Researcher: The binder covers a mostly helical patch, edged by loops and strands, on shikimate kinase from Flavobacteriaceae.

The target sequence is MKIFLLGYMGSGKSTVGRLLAEQLSFEFLDLDQAIELQENIPVSTIFQKKGELYFRKQERKLLEWIIAKDKAVISLGGGTPCYGDNLDLIKDAKDSKTVYLKMSVQQLTDRLEKEKEQRPLISHLDKKEELEEFIRKHLFERGFYYSQSELIINCDNKKPQEIVDEIVAGL

The starting minibinder, 69 residues long, is SLEELLEELEEKLREFFANGPNLEKYRELTREIERRVGRRGIREIWAYLYEIFDELMRPYRRRRGLPVR

In silico complex, binder last:
């Protein structure tokens, strides 16, 4: 079984993913971090210096390797399931489970306001209202992809272990 | 007017969910909406669209036999 975690940036995919993998005795993989390790530079630098097409090619190569694995929890980047036919590849993989970690626009805004300097997509948004509107538009664009997941977990006001327990119950 | 635009976009969303929704059609829909909204930067438009989208996803998932909670 392979469990793919989908969700917007700031939804806690890697924190929840590590706990879930530990509880199941599965391997944990953060896809963006794996790309950073291969490239030896941050994802933001890859986009800036090499461009999105290059990043998506590296991403696709790792995805194709991952779908051959078993007993793994994979935290996907926010844009990963939305690019090309990546979502089809993920859902068609043998023993694939897709889980959307859904968080309200309000809670995403609150979390990302504290982190925006480290995230190039939102670092230029000075006002909280501008950030909230960006997130709402971006989620509108991506939400149909995330919502194709077999399981949706509402993460608002939940601790990571509570979210893990809900995932395990829904498997 | 803003109200007329929102009614038109809401109708497009409802038509999308009613007429064999899929990922490619969704990409086309979101591109068209962004062109219609353009550089306006009107917060109310995206707030309305997101709420309508969220309302329509639950019945869509139910029709697909997917869990809704």

What does that surface offer?

Modeller: Target Phe140, Phe144 and Tyr145 form an aromatic patch, with Arg136, Lys137 and Glu141 to one side and the stretch from Ser147 to Ile152 to the other. All the structures and binding outcomes here are computed, with no measurement behind them. Each variant is made from, and compared with, the best design so far, the incumbent.

Researcher: What happens on swapping binder arginine 61 to tyrosine?

Modeller: Arg61, in helix 3, hydrogen-bonds to the backbone of target Ser147 and Ser149 and rests against Ile152. Predicted affinity decreases sharply. Tyrosine touches target Lys102 and Ile152 but makes neither bond, suggesting that packing cannot replace arginine's hydrogen-bond donors here.

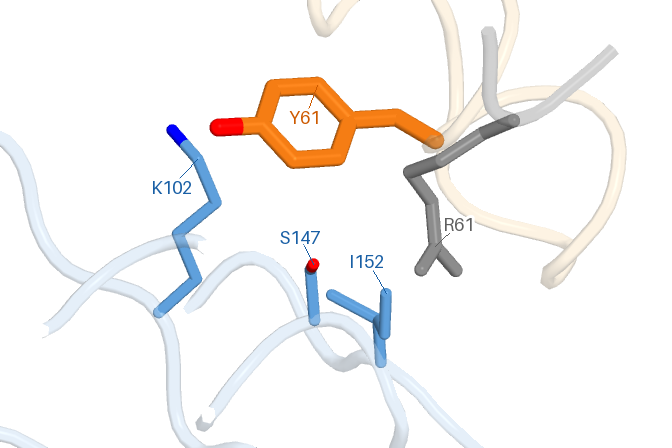
Arginine 61 to tyrosine, with the old binder laid onto the new pose, shows the old side chain in gray, the new in orange, and target Lys102, Ser147 and Ile152 in blue. Throughout, dashed lines are the polar contacts of just the one model drawn; the text follows the consensus of the predictions, so the two can differ.

Researcher: And tyrosine 26 to proline with arginine 43 to histidine?

Modeller: Tyr26, in helix 2, bonds to the backbone of target Phe140 and touches Glu141 and Phe144; Arg43, in helix 3, meets target Glu129 and Glu133. This is a far poorer predicted binder, and it cannot be placed reliably on the target. Proline may disrupt the helix as well as removing an aromatic ring, but the swaps cannot be judged separately.

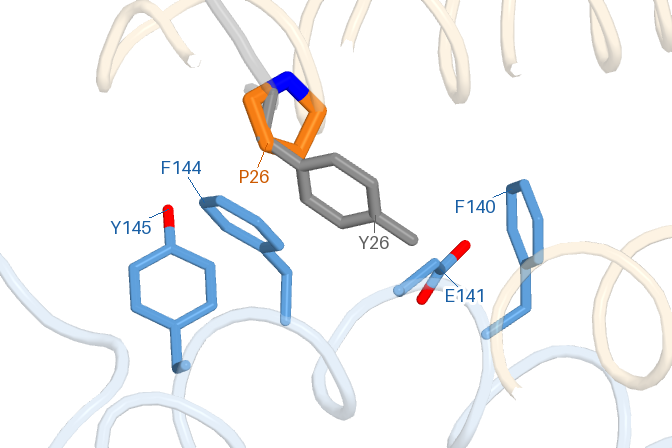
Tyrosine 26 to proline, with the variant laid onto the earlier design's pose, beside target Phe140, Glu141, Phe144 and Tyr145.

Researcher: What about tyrosine 26 to tryptophan?

Modeller: This replaces the same ring beside target Phe140, Glu141 and Phe144. Predicted affinity increases, and the variant becomes the incumbent. Trp26 lies against target Phe140, Phe144 and Tyr145 and bonds to the backbone of Glu141. The broader indole probably covers the aromatic patch better while still donating a hydrogen bond.

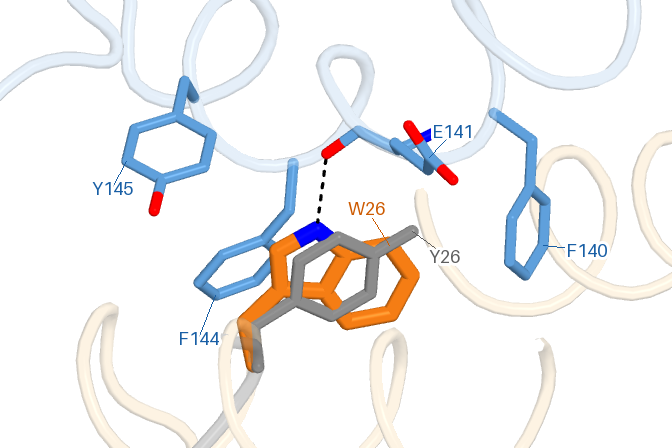
Tyrosine 26 to tryptophan, with target Phe140, Glu141, Phe144 and Tyr145.

Researcher: How does asparagine 22 to tryptophan fare with arginine 61 to leucine?

Modeller: Asn22, in a loop, only grazes target Phe144. In the incumbent, Arg61 bonds to the backbone of target Ser147, Ser149 and Glu150 and touches Ile152. Predicted affinity decreases greatly, and no dependable bound arrangement emerges. Leucine's side chain cannot make those bonds, which fits the earlier result at 61, though the bulky loop residue may also contribute.

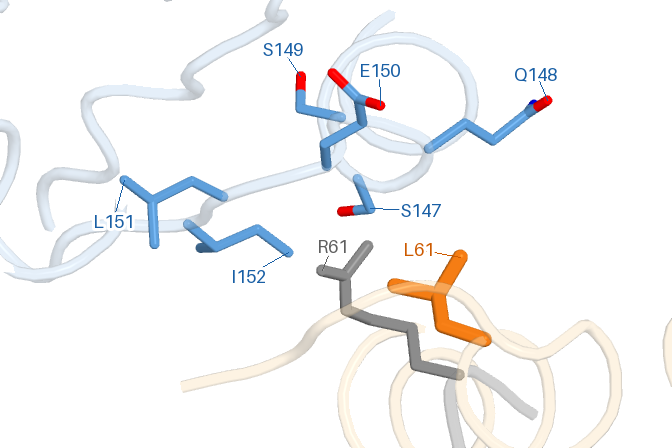
Arginine 61 to leucine, with the target stretch from Ser147 to Ile152.

Researcher: And phenylalanine 53 to tyrosine?

Modeller: Phe53, in helix 3, sits against target Phe140, Gly143 and Phe144. The variant is a poorer predicted binder. Tyrosine still meets target Phe140 and Gly143 and bonds to the backbone of Phe144, while contacts shift elsewhere. Accommodating a hydroxyl in this nonpolar spot may cost more than the bond returns.

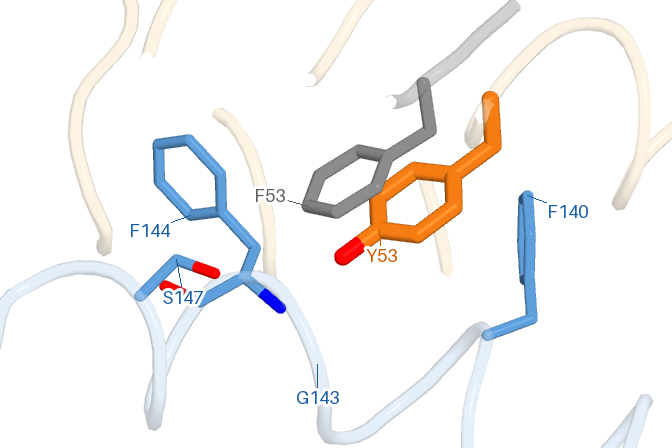
Phenylalanine 53 to tyrosine, with target Phe140, Gly143, Phe144 and Ser147.

Researcher: What does leucine 13 to phenylalanine do?

Modeller: Leu13 reaches target Phe140 from helix 1. There is a large decrease in predicted affinity. Phenylalanine touches the same residue, so the contacts explain little; perhaps the ring crowds the binder's own helices.

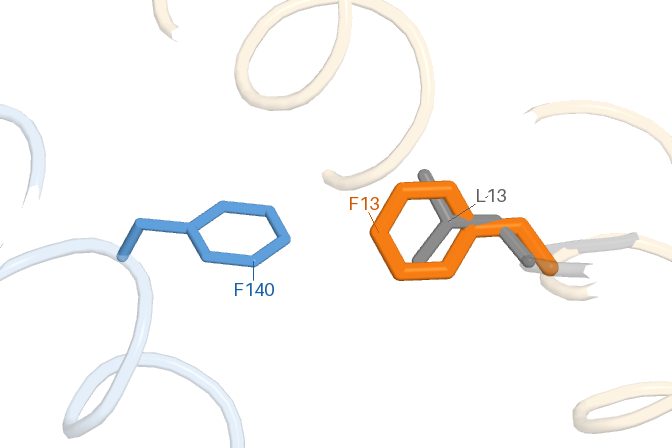
Leucine 13 to phenylalanine, beside target Phe140.

Researcher: And alanine 47 to isoleucine?

Modeller: Ala47, in helix 3, touches target Arg136. Predicted affinity is essentially unchanged, so alanine stays. Isoleucine meets the same arginine, and its extra bulk apparently adds nothing useful.

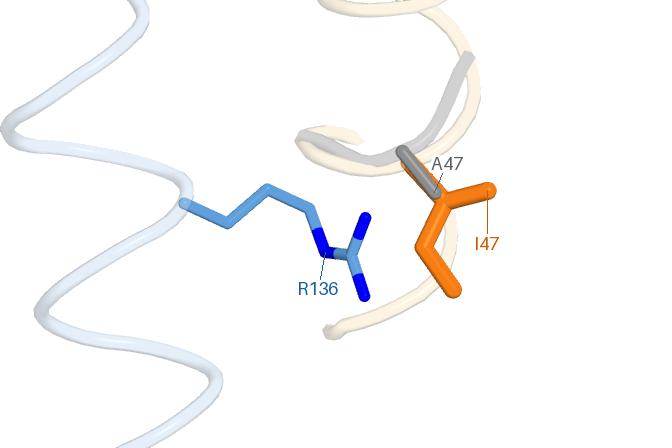
Alanine 47 to isoleucine, beside target Arg136.

Researcher: What about proline 21 to valine?

Modeller: Pro21 rests on target Phe144 from a loop. The swap gives a much poorer predicted binder. Valine keeps that contact, so the cause is unclear, but proline's restricted backbone may hold the loop in a useful shape.

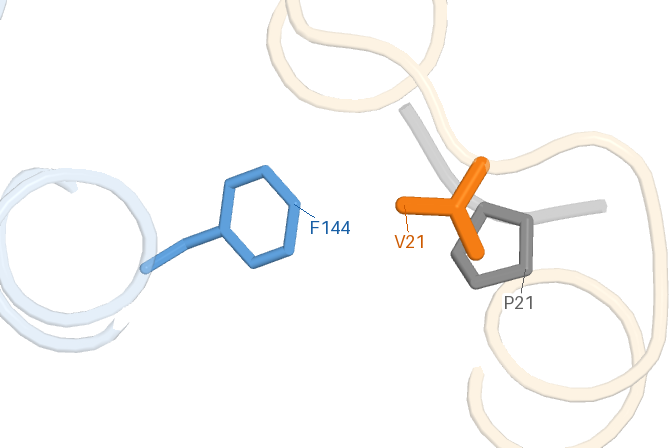
Proline 21 to valine, beside target Phe144.

Researcher: And glutamate 34 to threonine with leucine 49 to tyrosine?

Modeller: Glu34, in helix 2, forms a salt bridge with target Lys137 but lies near the like-charged Glu141. Leu49, in helix 3, touches target Phe140. Predicted affinity decreases. Thr34 trades the salt bridge for a hydrogen bond to target Glu141, and Tyr49 still meets Phe140. Either the trade or the larger, more polar residue at 49 could be responsible.

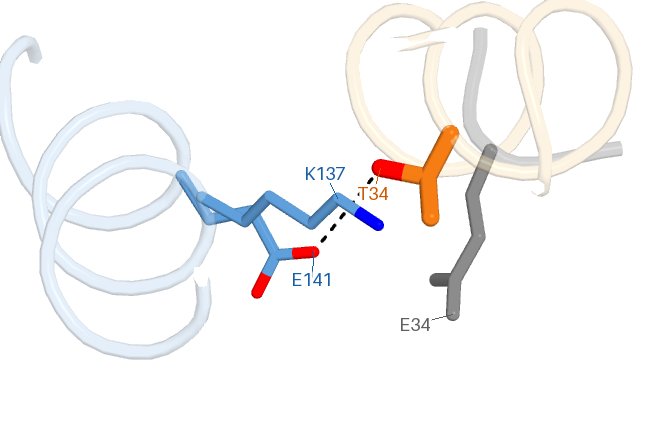
Glutamate 34 to threonine, with target Lys137 and Glu141.

Researcher: What about tyrosine 50 to glutamine with arginine 69 to glutamine?

Modeller: Tyr50, in helix 3, lies against target Leu139 and Phe140, while the terminal Arg69 brushes target Asn154 and Glu166. This is a better predicted binder, and both swaps join Trp26 in the incumbent. Gln50 keeps contact with target Phe140, and Gln69 grazes Ile152. Binder Phe53 gains target Ser147, while binder Tyr60 loses its bond to Gln148. These shifts offer no clear explanation, and neither swap can take the credit alone.

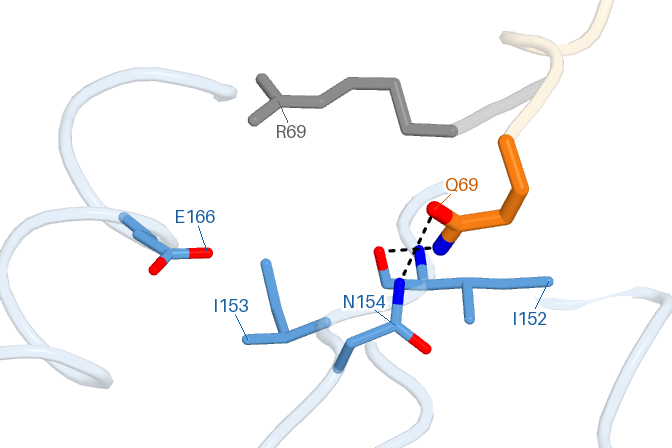
Arginine 69 to glutamine, with target Ile152, Ile153, Asn154 and Glu166.

Researcher: And phenylalanine 16 to leucine with alanine 47 to leucine?

Modeller: Phe16, in helix 1, meets target Phe144, and Ala47 now only skims target Arg136. The pair decreases predicted affinity. Leu47 settles against that arginine, but Leu16 has no lasting target contact, and binder Gln50 loses target Phe140. Since isoleucine is tolerated at 47, losing the ring at 16 is the likelier cause, though it is not isolated.

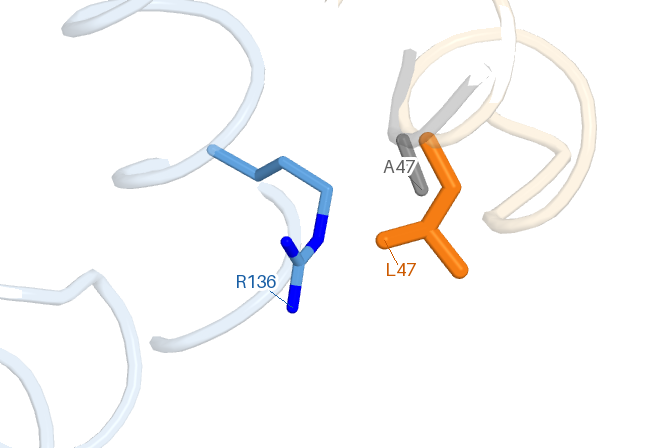
Alanine 47 to leucine, beside target Arg136.

Researcher: How does arginine 64 to threonine fare?

Modeller: Arg64, late in helix 3, hardly reaches target Gln148. Predicted affinity stays about level, and the incumbent stands. Threonine makes no stable contact, while binder Leu66 picks up target Gln148. There is probably little to lose here.

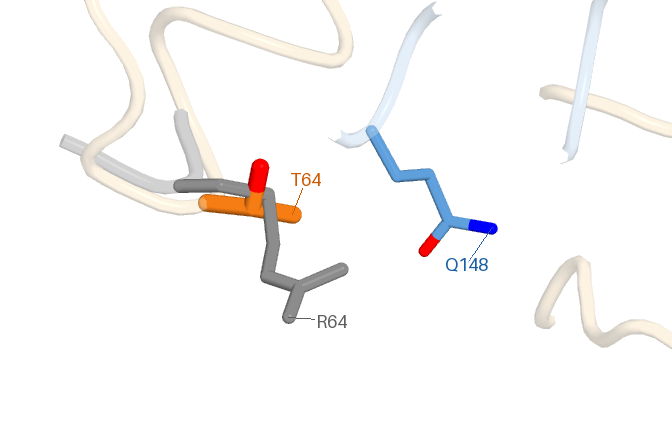
Arginine 64 to threonine, beside target Gln148.

Researcher: And leucine 49 to methionine?

Modeller: Leu49 leans on target Phe140. The variant is a comparable predicted binder and is not kept. Methionine meets the same ring, suggesting that either medium-sized nonpolar side chain serves.

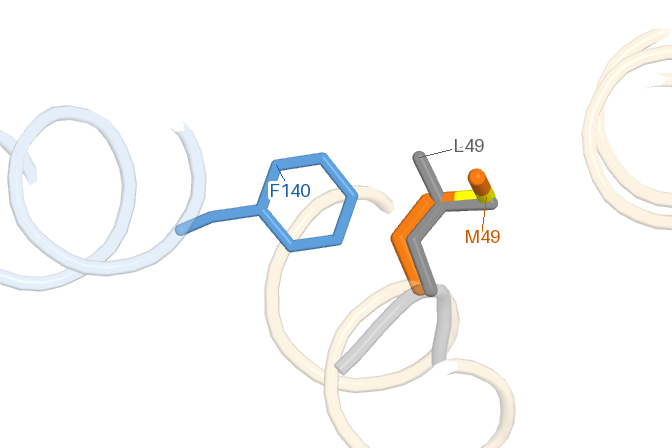
Leucine 49 to methionine, beside target Phe140.

Researcher: What does tryptophan 46 to tyrosine do?

Modeller: Trp46, in helix 3, lies against target Arg136, Lys137 and Phe140. Predicted affinity increases, and Tyr46 enters the incumbent. It keeps the same partners. Elsewhere, binder Ala47 closes on target Arg136 and binder Tyr60 regains its bond to Gln148, although binder Phe53 loses Phe140 and Ser147. A smaller ring with a polar tip may suit this boundary between charged and aromatic surface.

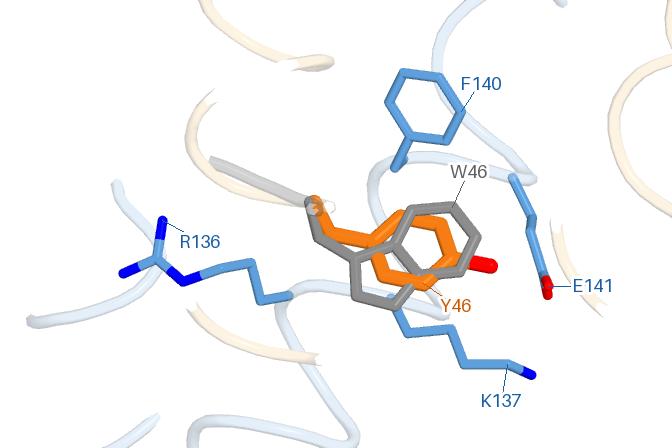
Tryptophan 46 to tyrosine, with target Arg136, Lys137, Phe140 and Glu141.

Researcher: And leucine 23 to phenylalanine with glutamate 34 to alanine?

Modeller: Leu23, in helix 2, touches target Leu87, Phe144 and Tyr145, and Glu34 pairs with target Lys137. Predicted affinity hardly moves, so neither swap is kept. Phe23 adds target Gln148, Ala34 gives up the salt bridge, and binder Arg27 loses its bond to the backbone of target Gly84. Gains and losses may cancel.

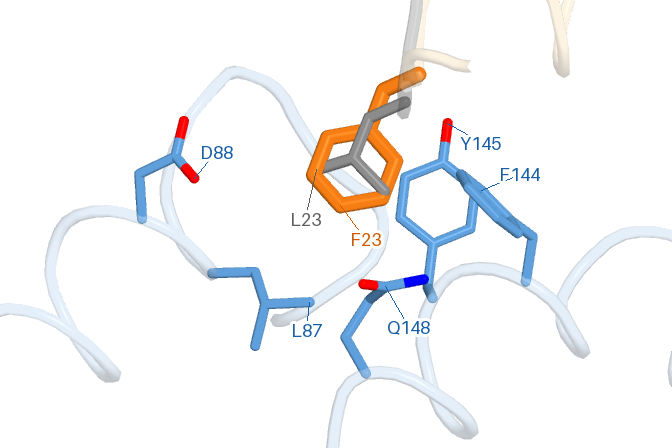
Leucine 23 to phenylalanine, with target Leu87, Asp88, Phe144, Tyr145 and Gln148.

Researcher: What about methionine 57 to tyrosine?

Modeller: Met57, in helix 3, rests on target Phe144 and Ser147. The result is a similar predicted binder, and methionine stays. Tyrosine exchanges that packing for a hydrogen bond to target Lys102, apparently an even trade.

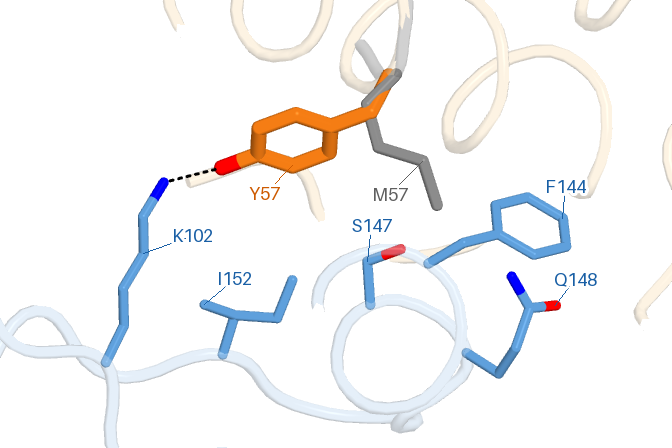
Methionine 57 to tyrosine, with target Lys102, Phe144, Ser147, Gln148 and Ile152.

Researcher: And glutamate 34 to alanine by itself?

Modeller: Glu34 bridges to target Lys137 while sitting near target Glu141. Predicted affinity is about the same, and the incumbent remains. Alanine scarcely reaches either residue, so the lost attraction may be offset by relief from repulsion.

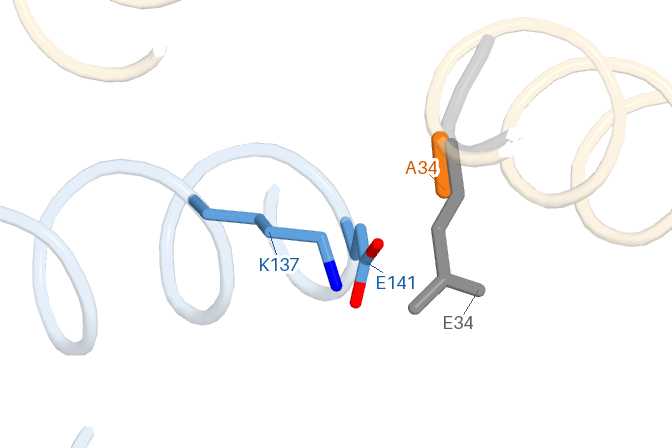
Glutamate 34 to alanine, with target Lys137 and Glu141.

Researcher: Which design comes out best overall?

Modeller: The one combining tyrosine 26 to tryptophan, tryptophan 46 to tyrosine, tyrosine 50 to glutamine and arginine 69 to glutamine. It is a far better predicted binder than the start, with a confidently modelled interface.

Its sequence is SLEELLEELEEKLREFFANGPNLEKWRELTREIERRVGRRGIREIYAYLQEIFDELMRPYRRRRGLPVQ

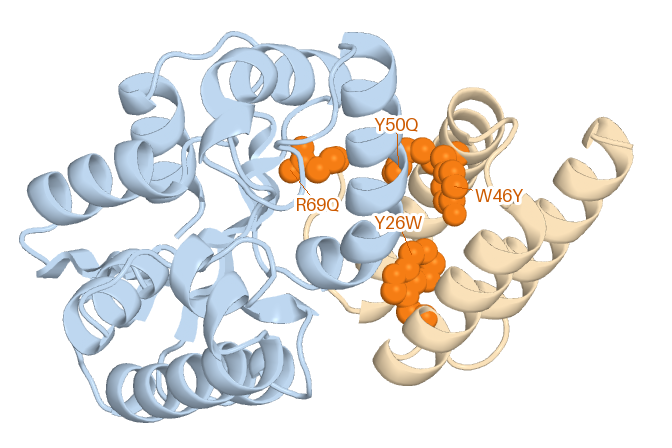
The whole final complex shows the target in pale blue, the binder in pale orange, and the side chains that differ from the start as orange spheres.

Researcher: So what does this target want from a binder?

Modeller: The predictions favor close-fitting nonpolar cover over target Phe140, Phe144 and Tyr145. On the binder, that means tryptophan at 26, leucine at 13, proline at 21, and phenylalanine at 53 and probably 16. At the edges, they favor tyrosine at 46 against target Arg136 and Lys137, and arginine at 61 donating hydrogen bonds to the target backbone around Ser149. Glutamines at binder positions 50 and 69 are favored as a pair.

Binder positions 34, 47, 49, 57 and 64 each tolerate a swap, and the salt bridge from 34 appears dispensable. The predictions argue against a bulky ring at 13, a hydroxyl on the ring at 53, valine at 21, giving up the arginine at 61 and, probably, proline within helix 2.